Researcher: The target is an OB-fold domain-containing protein from a Gammaproteobacteria bacterium, possibly just one domain of it. Where does our nanobody sit?

Target: MNLKPSLITFILAACFSGNVLAQYTGPTTGQMHHLKEILEDSKDEQQVRIKGYLIEKTGDETYLFESDNHVISVEIEQEDFPRQEFNETHLIEITGEVDRDKGEQPEIEVDSITIVK

Starting nanobody: QVQLVESGGGLVQAGGSLRLSCAASGFILSDNVVWWYRQAPGKEREWVAAINSGGGYTWYADSVKGRFTISRDNAKNTVYLQMNSLKPEDTAVYYCNVRIYSLDSPIRHYWGQGTQVTVSA

Predicted complex (target, then binder):
């Protein structure tokens, strides 16, 4: 069996300078990472962290976010956009909480956006 | 092998209705989000509606809310756009679009050839 060792020894260094912002030092649980599960199984205020694409702006602060063949409406306040410009071709990672109102489709209230590439 | 074909366009008077179809071959449409777009001559393409792959969630541009309905028929591997109360400003070529997301590949966009909708006053 021939494994290519070209893997990635690259990085690691990156790490984590500045990761000490939070006071909690143990594991973080309850965060969902996949949009299919968020749509099917999440409850109101469920924490999320997911990668995907902003595809269309649908209102003043609302957009459609697509991840892994699924879409959800997201609300993003203007101050939460990164200073670096991006568009629908850029992979981003969002964090936020699920908003489930009765009789309405679920949405994500976005807290942060990171451009992944 | 993968193909999308729109149909159902035509000429209709204002206030009339049309139903567009987006039929897929070479893949299972119900596993994908389906997007409808339209483009009038000399204008940028604009988004119209979308339907999620899973539980039937749908979204509409403000200009068509309450008049257009997107739906799917999984047995026919087809998505529909029912257009009611048509206005002259709905005149455009209508396209359906599917994006195929893969972990290690660029996202692939599949578009149909489009179907012309013309709404006369």

Modeller: It covers target strands carrying Tyr53, Ile55, Leu64, Glu66, His70 and Val71, loops around Asn69 and Gln105, and a helix around Leu39. Numbering is sequential along each chain, with no antibody scheme. Mutated residues are always the binder's, and the partners they touch are the target's. All structures and binding effects here are computed predictions, not laboratory measurements.

Researcher: Asn52 in CDR2 hydrogen-bonds to the Val71 backbone, and Tyr101 in CDR3 rests against Tyr53. Does p.Asn52Leu + p.Tyr101Thr sacrifice binding strength?

Modeller: Yes, predicted strength falls sharply. Leu52 contacts His70 and Val71, while Thr101 touches Tyr53 and Glu66 and hydrogen-bonds to Asn69. Binder Arg99 loses its salt bridge to target Glu66, which may hurt, as may removing the aromatic ring.

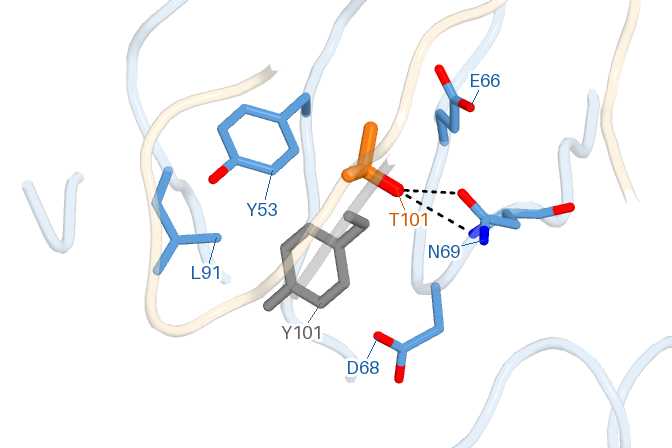
The p.Tyr101Thr site, with the old side chain gray, the new one orange, and target residues including Tyr53, Glu66 and Asn69 blue. Throughout, dashed lines are the polar contacts of just the one model drawn; the description keeps to bonds found in a majority of the models.

Researcher: Val33 in CDR1 touches Asn69, His70 and Val71, and Ile107 in CDR3 touches Tyr53. Is binding preserved, improved or reduced following p.Val33Thr + p.Ile107Arg?

Modeller: Preserved, by prediction, so the starting design stays. Thr33 hydrogen-bonds to the Asn69 backbone, and Arg107 keeps Tyr53 while forming a salt bridge with Glu66. These polar contacts may only repay the cost of displacing water.

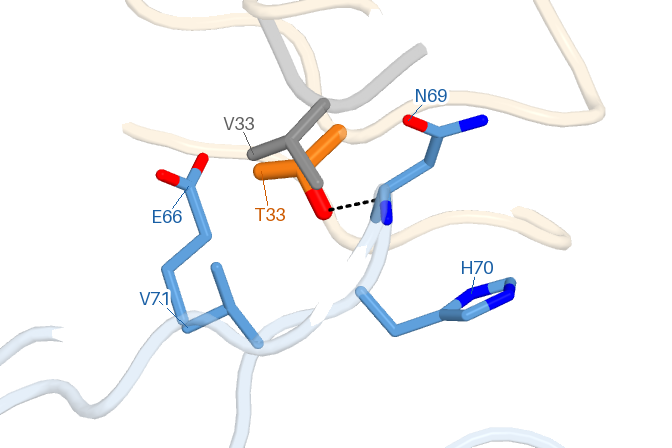
The p.Val33Thr site beside target Asn69, His70 and Val71.

Researcher: Tyr57 in CDR2 lies against Leu39, Gln105 and Pro106. Would p.Val33Ile + p.Tyr57Asn outcompete the starting design?

Modeller: No, it is predicted to lose badly. No reliable pose emerges, so crowding at 33 and the missing ring at 57 are only possible explanations.

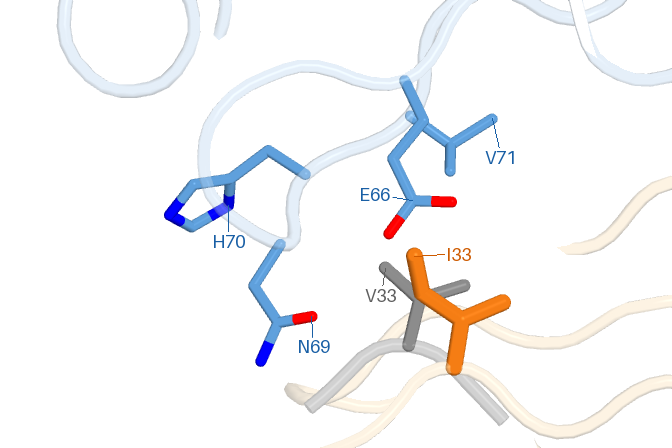
The p.Val33Ile site with target Glu66, Asn69, His70 and Val71.

Researcher: Asp31 in CDR1 only grazes Asn69. State whether p.Asp31Gly + p.Val33Lys + p.Ile107Met is favourable or unfavourable for binding.

Modeller: Strongly unfavourable, as modelled. This candidate cannot be placed with confidence either. A long, charged lysine may fit poorly where valine sat, but its effect is not isolated.

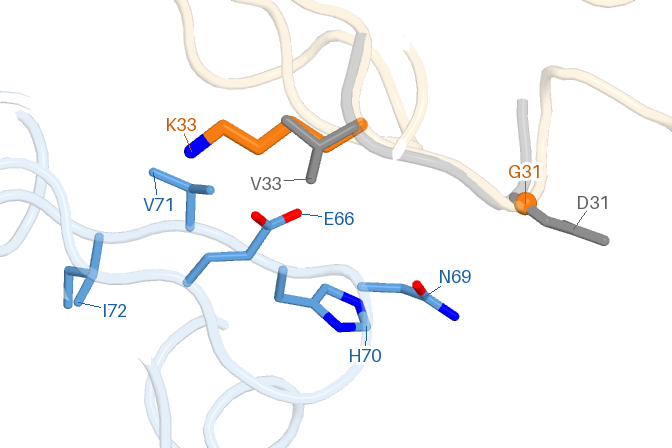
The p.Asp31Gly + p.Val33Lys sites laid onto the earlier design's pose, near target Asn69, His70 and Val71.

Researcher: Gly54 and Gly55 in CDR2 make no lasting contact, while Ile107 touches Tyr53. Is p.Gly54Val + p.Gly55Phe + p.Ile107Pro worth synthesizing for tighter binding?

Modeller: Likely yes: predicted binding improves, making this the best design so far. Phe55 reaches Leu39 and Glu40, Pro107 keeps Tyr53, and Val54 finds no steady partner. Covering the helix with a ring plausibly helps.

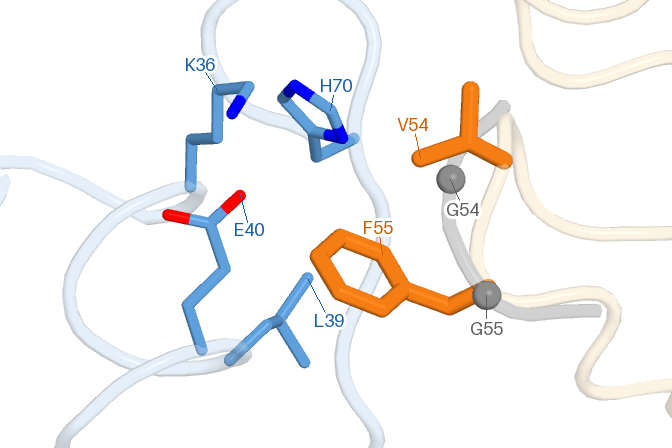
The p.Gly54Val + p.Gly55Phe sites with target Lys36, Leu39, Glu40 and His70.

Researcher: Asn52 still bonds to the Val71 backbone, and Asp104 in CDR3 brushes Lys117. Would p.Asn52Asp + p.Asp104Gly bind better or worse than the best design so far?

Modeller: Better, by prediction, and both mutations carry forward. Asp52 keeps that hydrogen bond and adds one to His70, while Gly104 has no stable contact. Binder Trp35 also gains a hydrogen bond to target Glu66. The added bonds may explain the gain.

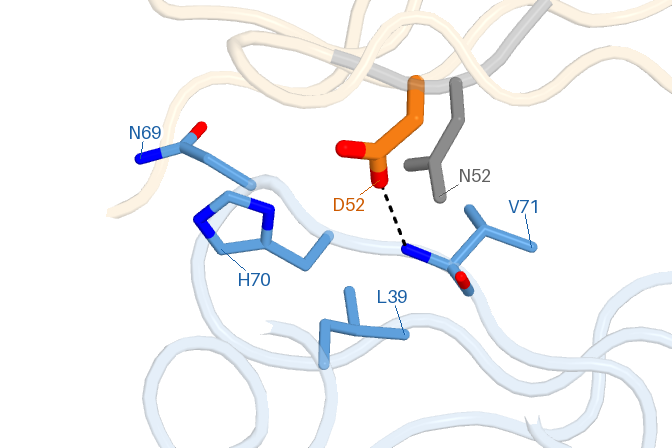
The p.Asn52Asp site beside target His70 and Val71.

Researcher: Tyr57 touches Leu39, Gln105 and Pro106, and Pro107 touches Tyr53. Does p.Tyr57Trp + p.Pro107Lys sacrifice strength?

Modeller: Yes, computed strength drops. Trp57 trades Leu39 for Glu104, and Lys107 hydrogen-bonds to Tyr53. Binder Val33 loses target Glu66, but the contacts offer no clear cause.

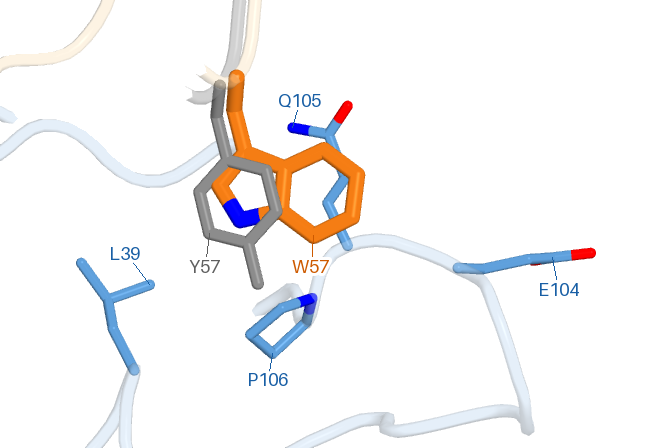
The p.Tyr57Trp site with target Leu39, Glu104, Gln105 and Pro106.

Researcher: Trp59 in CDR2 covers Leu64 and Val71, and Val33 now touches Glu66 besides its original partners. Is binding preserved, improved or reduced following p.Val33Thr + p.Trp59Leu + p.Pro107Asp?

Modeller: Greatly reduced, in the prediction. Thr33 bonds to Asn69, Leu59 keeps both partners, and Asp107 leaves Tyr53. Since threonine was tolerated earlier, likelier causes are thinner hydrophobic cover at 59 or the acidic residue at 107.

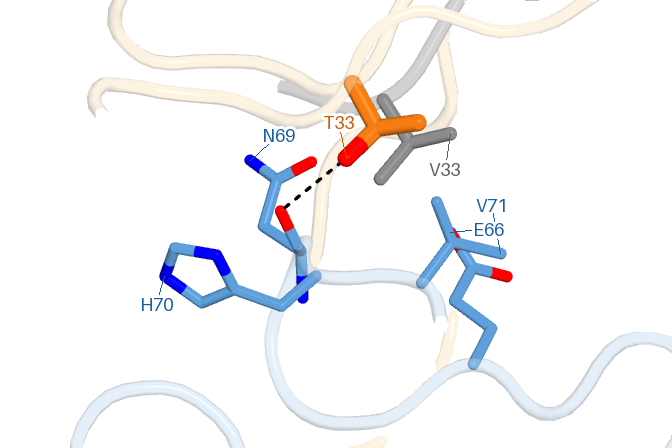
The p.Val33Thr site among target Glu66, Asn69, His70 and Val71.

Researcher: Phe55 now contacts Lys36, Leu39, Glu40 and His70. Would p.Val33Ile + p.Phe55Gly outcompete the best design so far?

Modeller: No, it is expected to lose heavily. Ile33 retains valine's partners, but Gly55 has no steady contact, and binder Trp35 loses its bond to target Glu66. Uncovering the helix probably hurts, and extra bulk at 33 may too.

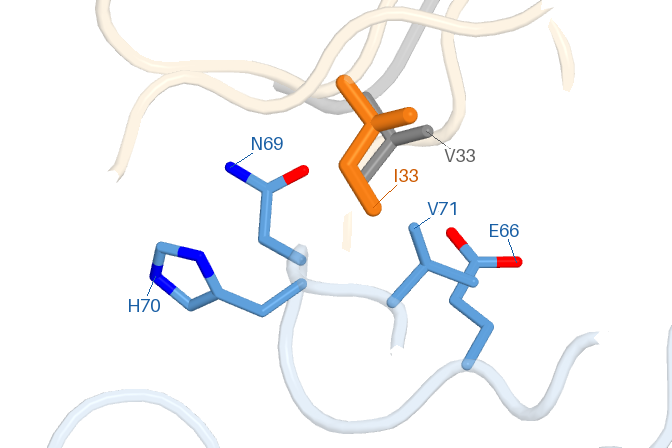
The p.Val33Ile site near target Glu66, Asn69 and Val71.

Researcher: Asp52 hydrogen-bonds to His70 and the Val71 backbone. Is p.Val33Ala + p.Asp52Ser favourable or unfavourable?

Modeller: Neither; it is predicted to be neutral and is not kept. Ala33 touches Val71 and forms a backbone hydrogen bond with Asn69, while Ser52 merely skims Val71. The aspartate's bonds seem dispensable, unless alanine compensates.

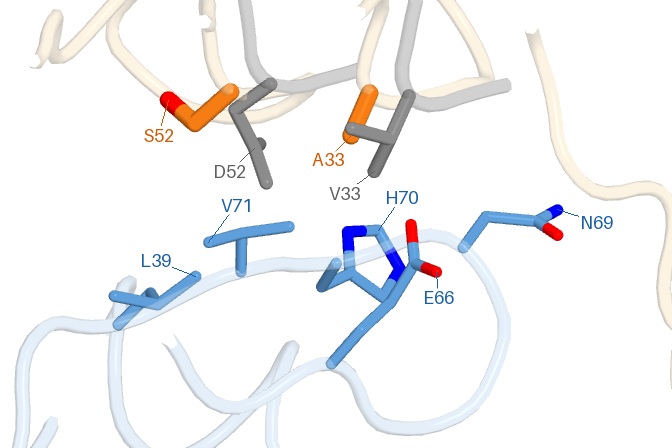
The p.Val33Ala + p.Asp52Ser sites with target Asn69, His70 and Val71.

Researcher: Tyr101 now lies against Tyr53, Glu66, Asp68 and Asn69, hydrogen-bonding to Glu66. Is p.Val33Ala + p.Tyr101Phe worth synthesizing for tighter binding?

Modeller: Probably not; modelled binding is unchanged. Phe101 loses that bond but keeps those neighbours and adds Ser67. Both new residues bond to Asn69 through their backbones. The ring seems to matter more than its hydroxyl.

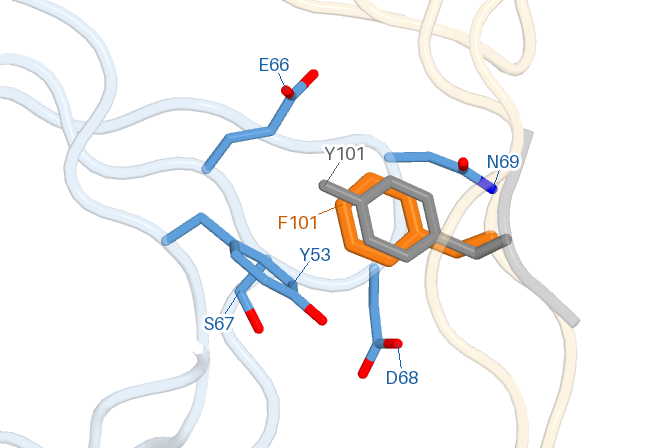
The p.Tyr101Phe site with target Tyr53, Glu66, Ser67, Asp68 and Asn69.

Researcher: With Val33 and Tyr101 against Glu66 and Asn69, and Phe55 on the helix, would p.Val33Tyr + p.Phe55Leu + p.Tyr101Ile bind better or worse?

Modeller: Far worse, by prediction. Tyr33 keeps valine's partners, but Leu55 holds only Leu39, and Ile101 only Tyr53 and Glu66. Binder Trp35 and Asp52 lose their hydrogen bonds to the target. Crowding at 33 and the two lost rings could all contribute.

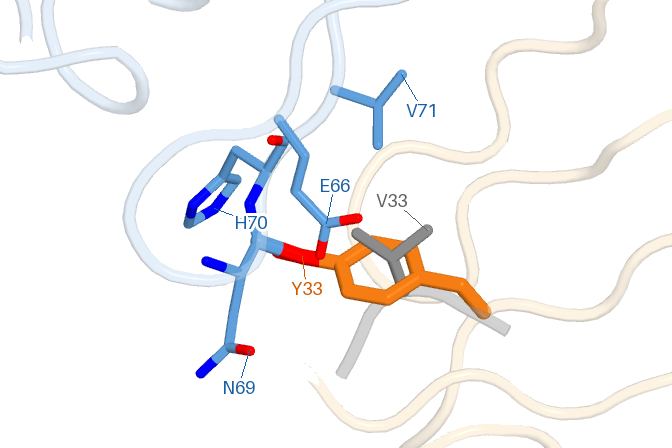
The p.Val33Tyr site beside target Glu66, Asn69, His70 and Val71.

Researcher: Val54 scarcely reaches His70. Does p.Val33Ala + p.Val54Leu + p.Tyr101Trp sacrifice strength?

Modeller: No, predicted strength is preserved, though nothing carries forward. Ala33 bonds to the Asn69 backbone, Leu54 contacts Lys36, Leu39 and His70, and Trp101 covers tyrosine's partners plus Ser67. Binder Phe55 loses Lys36, so packing may simply be redistributed.

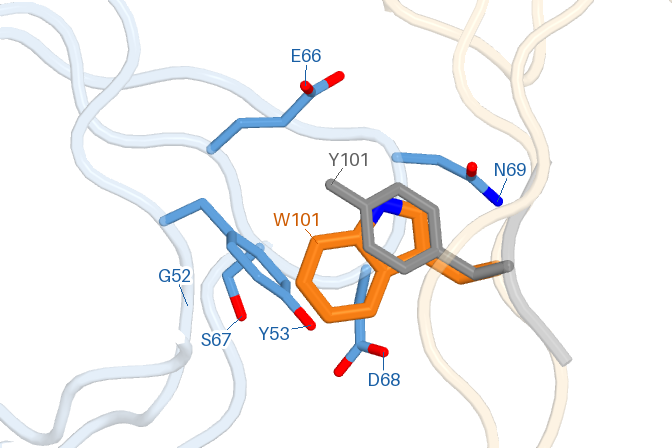
The p.Tyr101Trp site with target Tyr53, Glu66, Asp68 and Asn69.

Researcher: Ser53 in CDR2 hydrogen-bonds to His70 and the Asn69 backbone, and Val33 touches both residues. Is binding preserved, improved or reduced following p.Val33Ala + p.Ser53Leu?

Modeller: Improved, as computed, and this becomes the best design so far. Ala33 only brushes Glu66, Asn69 and Val71, and Leu53 has no steady partner. Binder Thr58 gains a backbone bond to target Gln105, but so it does in some losing candidates. The contacts do not explain this gain.

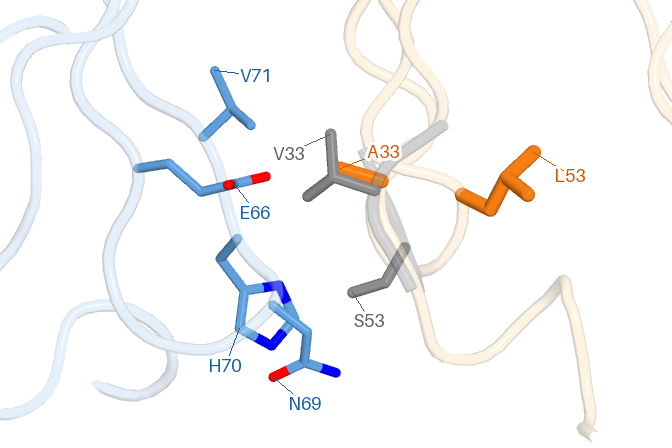
The p.Val33Ala + p.Ser53Leu sites near target Asn69, His70 and Val71.

Researcher: Asp31 grazes Asn69, and Val54 now rests on His70. Would p.Asp31Glu + p.Val54Thr outcompete that design?

Modeller: Plausibly not; they are predicted to be evenly matched, so neither mutation is kept. Glu31 and Thr54 repeat the old contacts, probably because one conserves charge and the other shape.

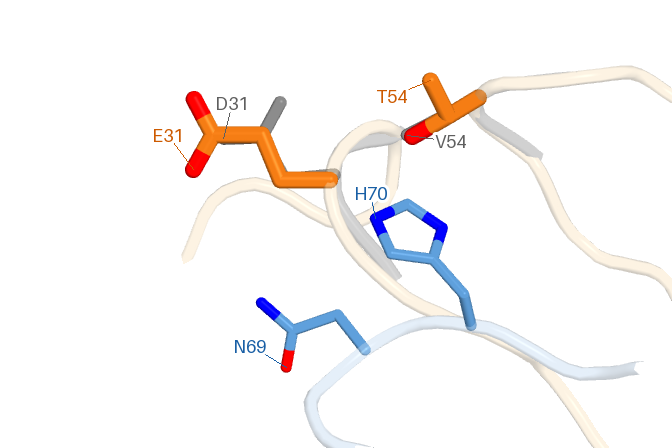
The p.Asp31Glu + p.Val54Thr sites with target Asn69 and His70.

Researcher: Trp35 in CDR1 covers Ile55, Leu64, Glu66 and Val71 and, like Tyr101, hydrogen-bonds to Glu66. State whether p.Trp35His + p.Tyr101Asn is favourable or unfavourable.

Modeller: Very unfavourable, in the prediction. His35 hardly reaches the hydrophobic patch. Asn101 keeps Tyr53 and bonds to Asp68 and Asn69, but neither new residue holds Glu66. Smaller polar side chains probably cannot replace these broad aromatic surfaces.

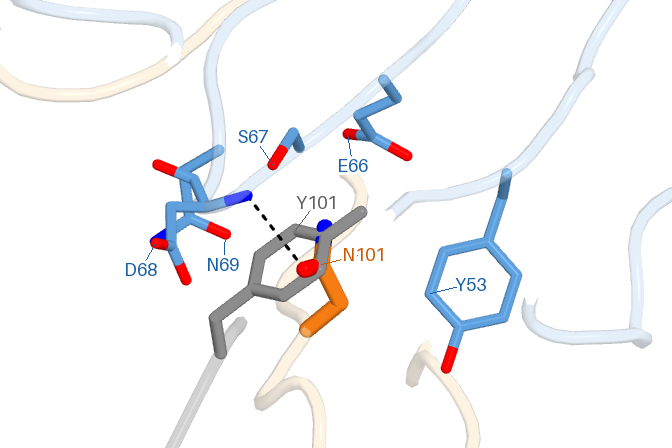
The p.Tyr101Asn site with target Tyr53, Glu66, Asp68 and Asn69.

Researcher: Which design is best overall?

Modeller: The one carrying p.Val33Ala + p.Asn52Asp + p.Ser53Leu + p.Gly54Val + p.Gly55Phe + p.Asp104Gly + p.Ile107Pro. It is predicted to bind far better than the start, with a confidently modelled interface.

Final nanobody: QVQLVESGGGLVQAGGSLRLSCAASGFILSDNAVWWYRQAPGKEREWVAAIDLVFGYTWYADSVKGRFTISRDNAKNTVYLQMNSLKPEDTAVYYCNVRIYSLGSPPRHYWGQGTQVTVSA

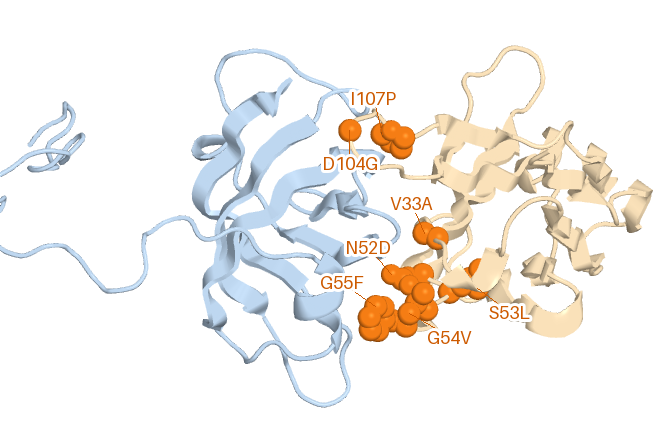
The whole final complex, with the target pale blue, the binder pale orange, and side chains that differ from the start as orange spheres.

Researcher: What does this target want from a binder?

Modeller: The predictions favour broad aromatic cover. Binder Trp35, Trp59 and framework Trp47 lie over the target's hydrophobic patch around Leu64, Phe55 covers its helix, and Tyr57 meets its Gln105 loop. Binder position 101 accepts tyrosine, phenylalanine or tryptophan against target Tyr53, which Pro107 also touches. For polar contacts, binder Arg99, Trp35 and Tyr101 converge on target Glu66, while binder Asp52 bonds to target His70 and Val71, though serine appears tolerable there.

They also favour keeping binder position 33 small, since every candidate with something larger than valine fares far worse. They argue against shrinking the aromatics at 35, 55, 57, 59 and 101, and possibly against tryptophan at 57 or aspartate at 107. Every candidate combines mutations, so each of these preferences remains an inference.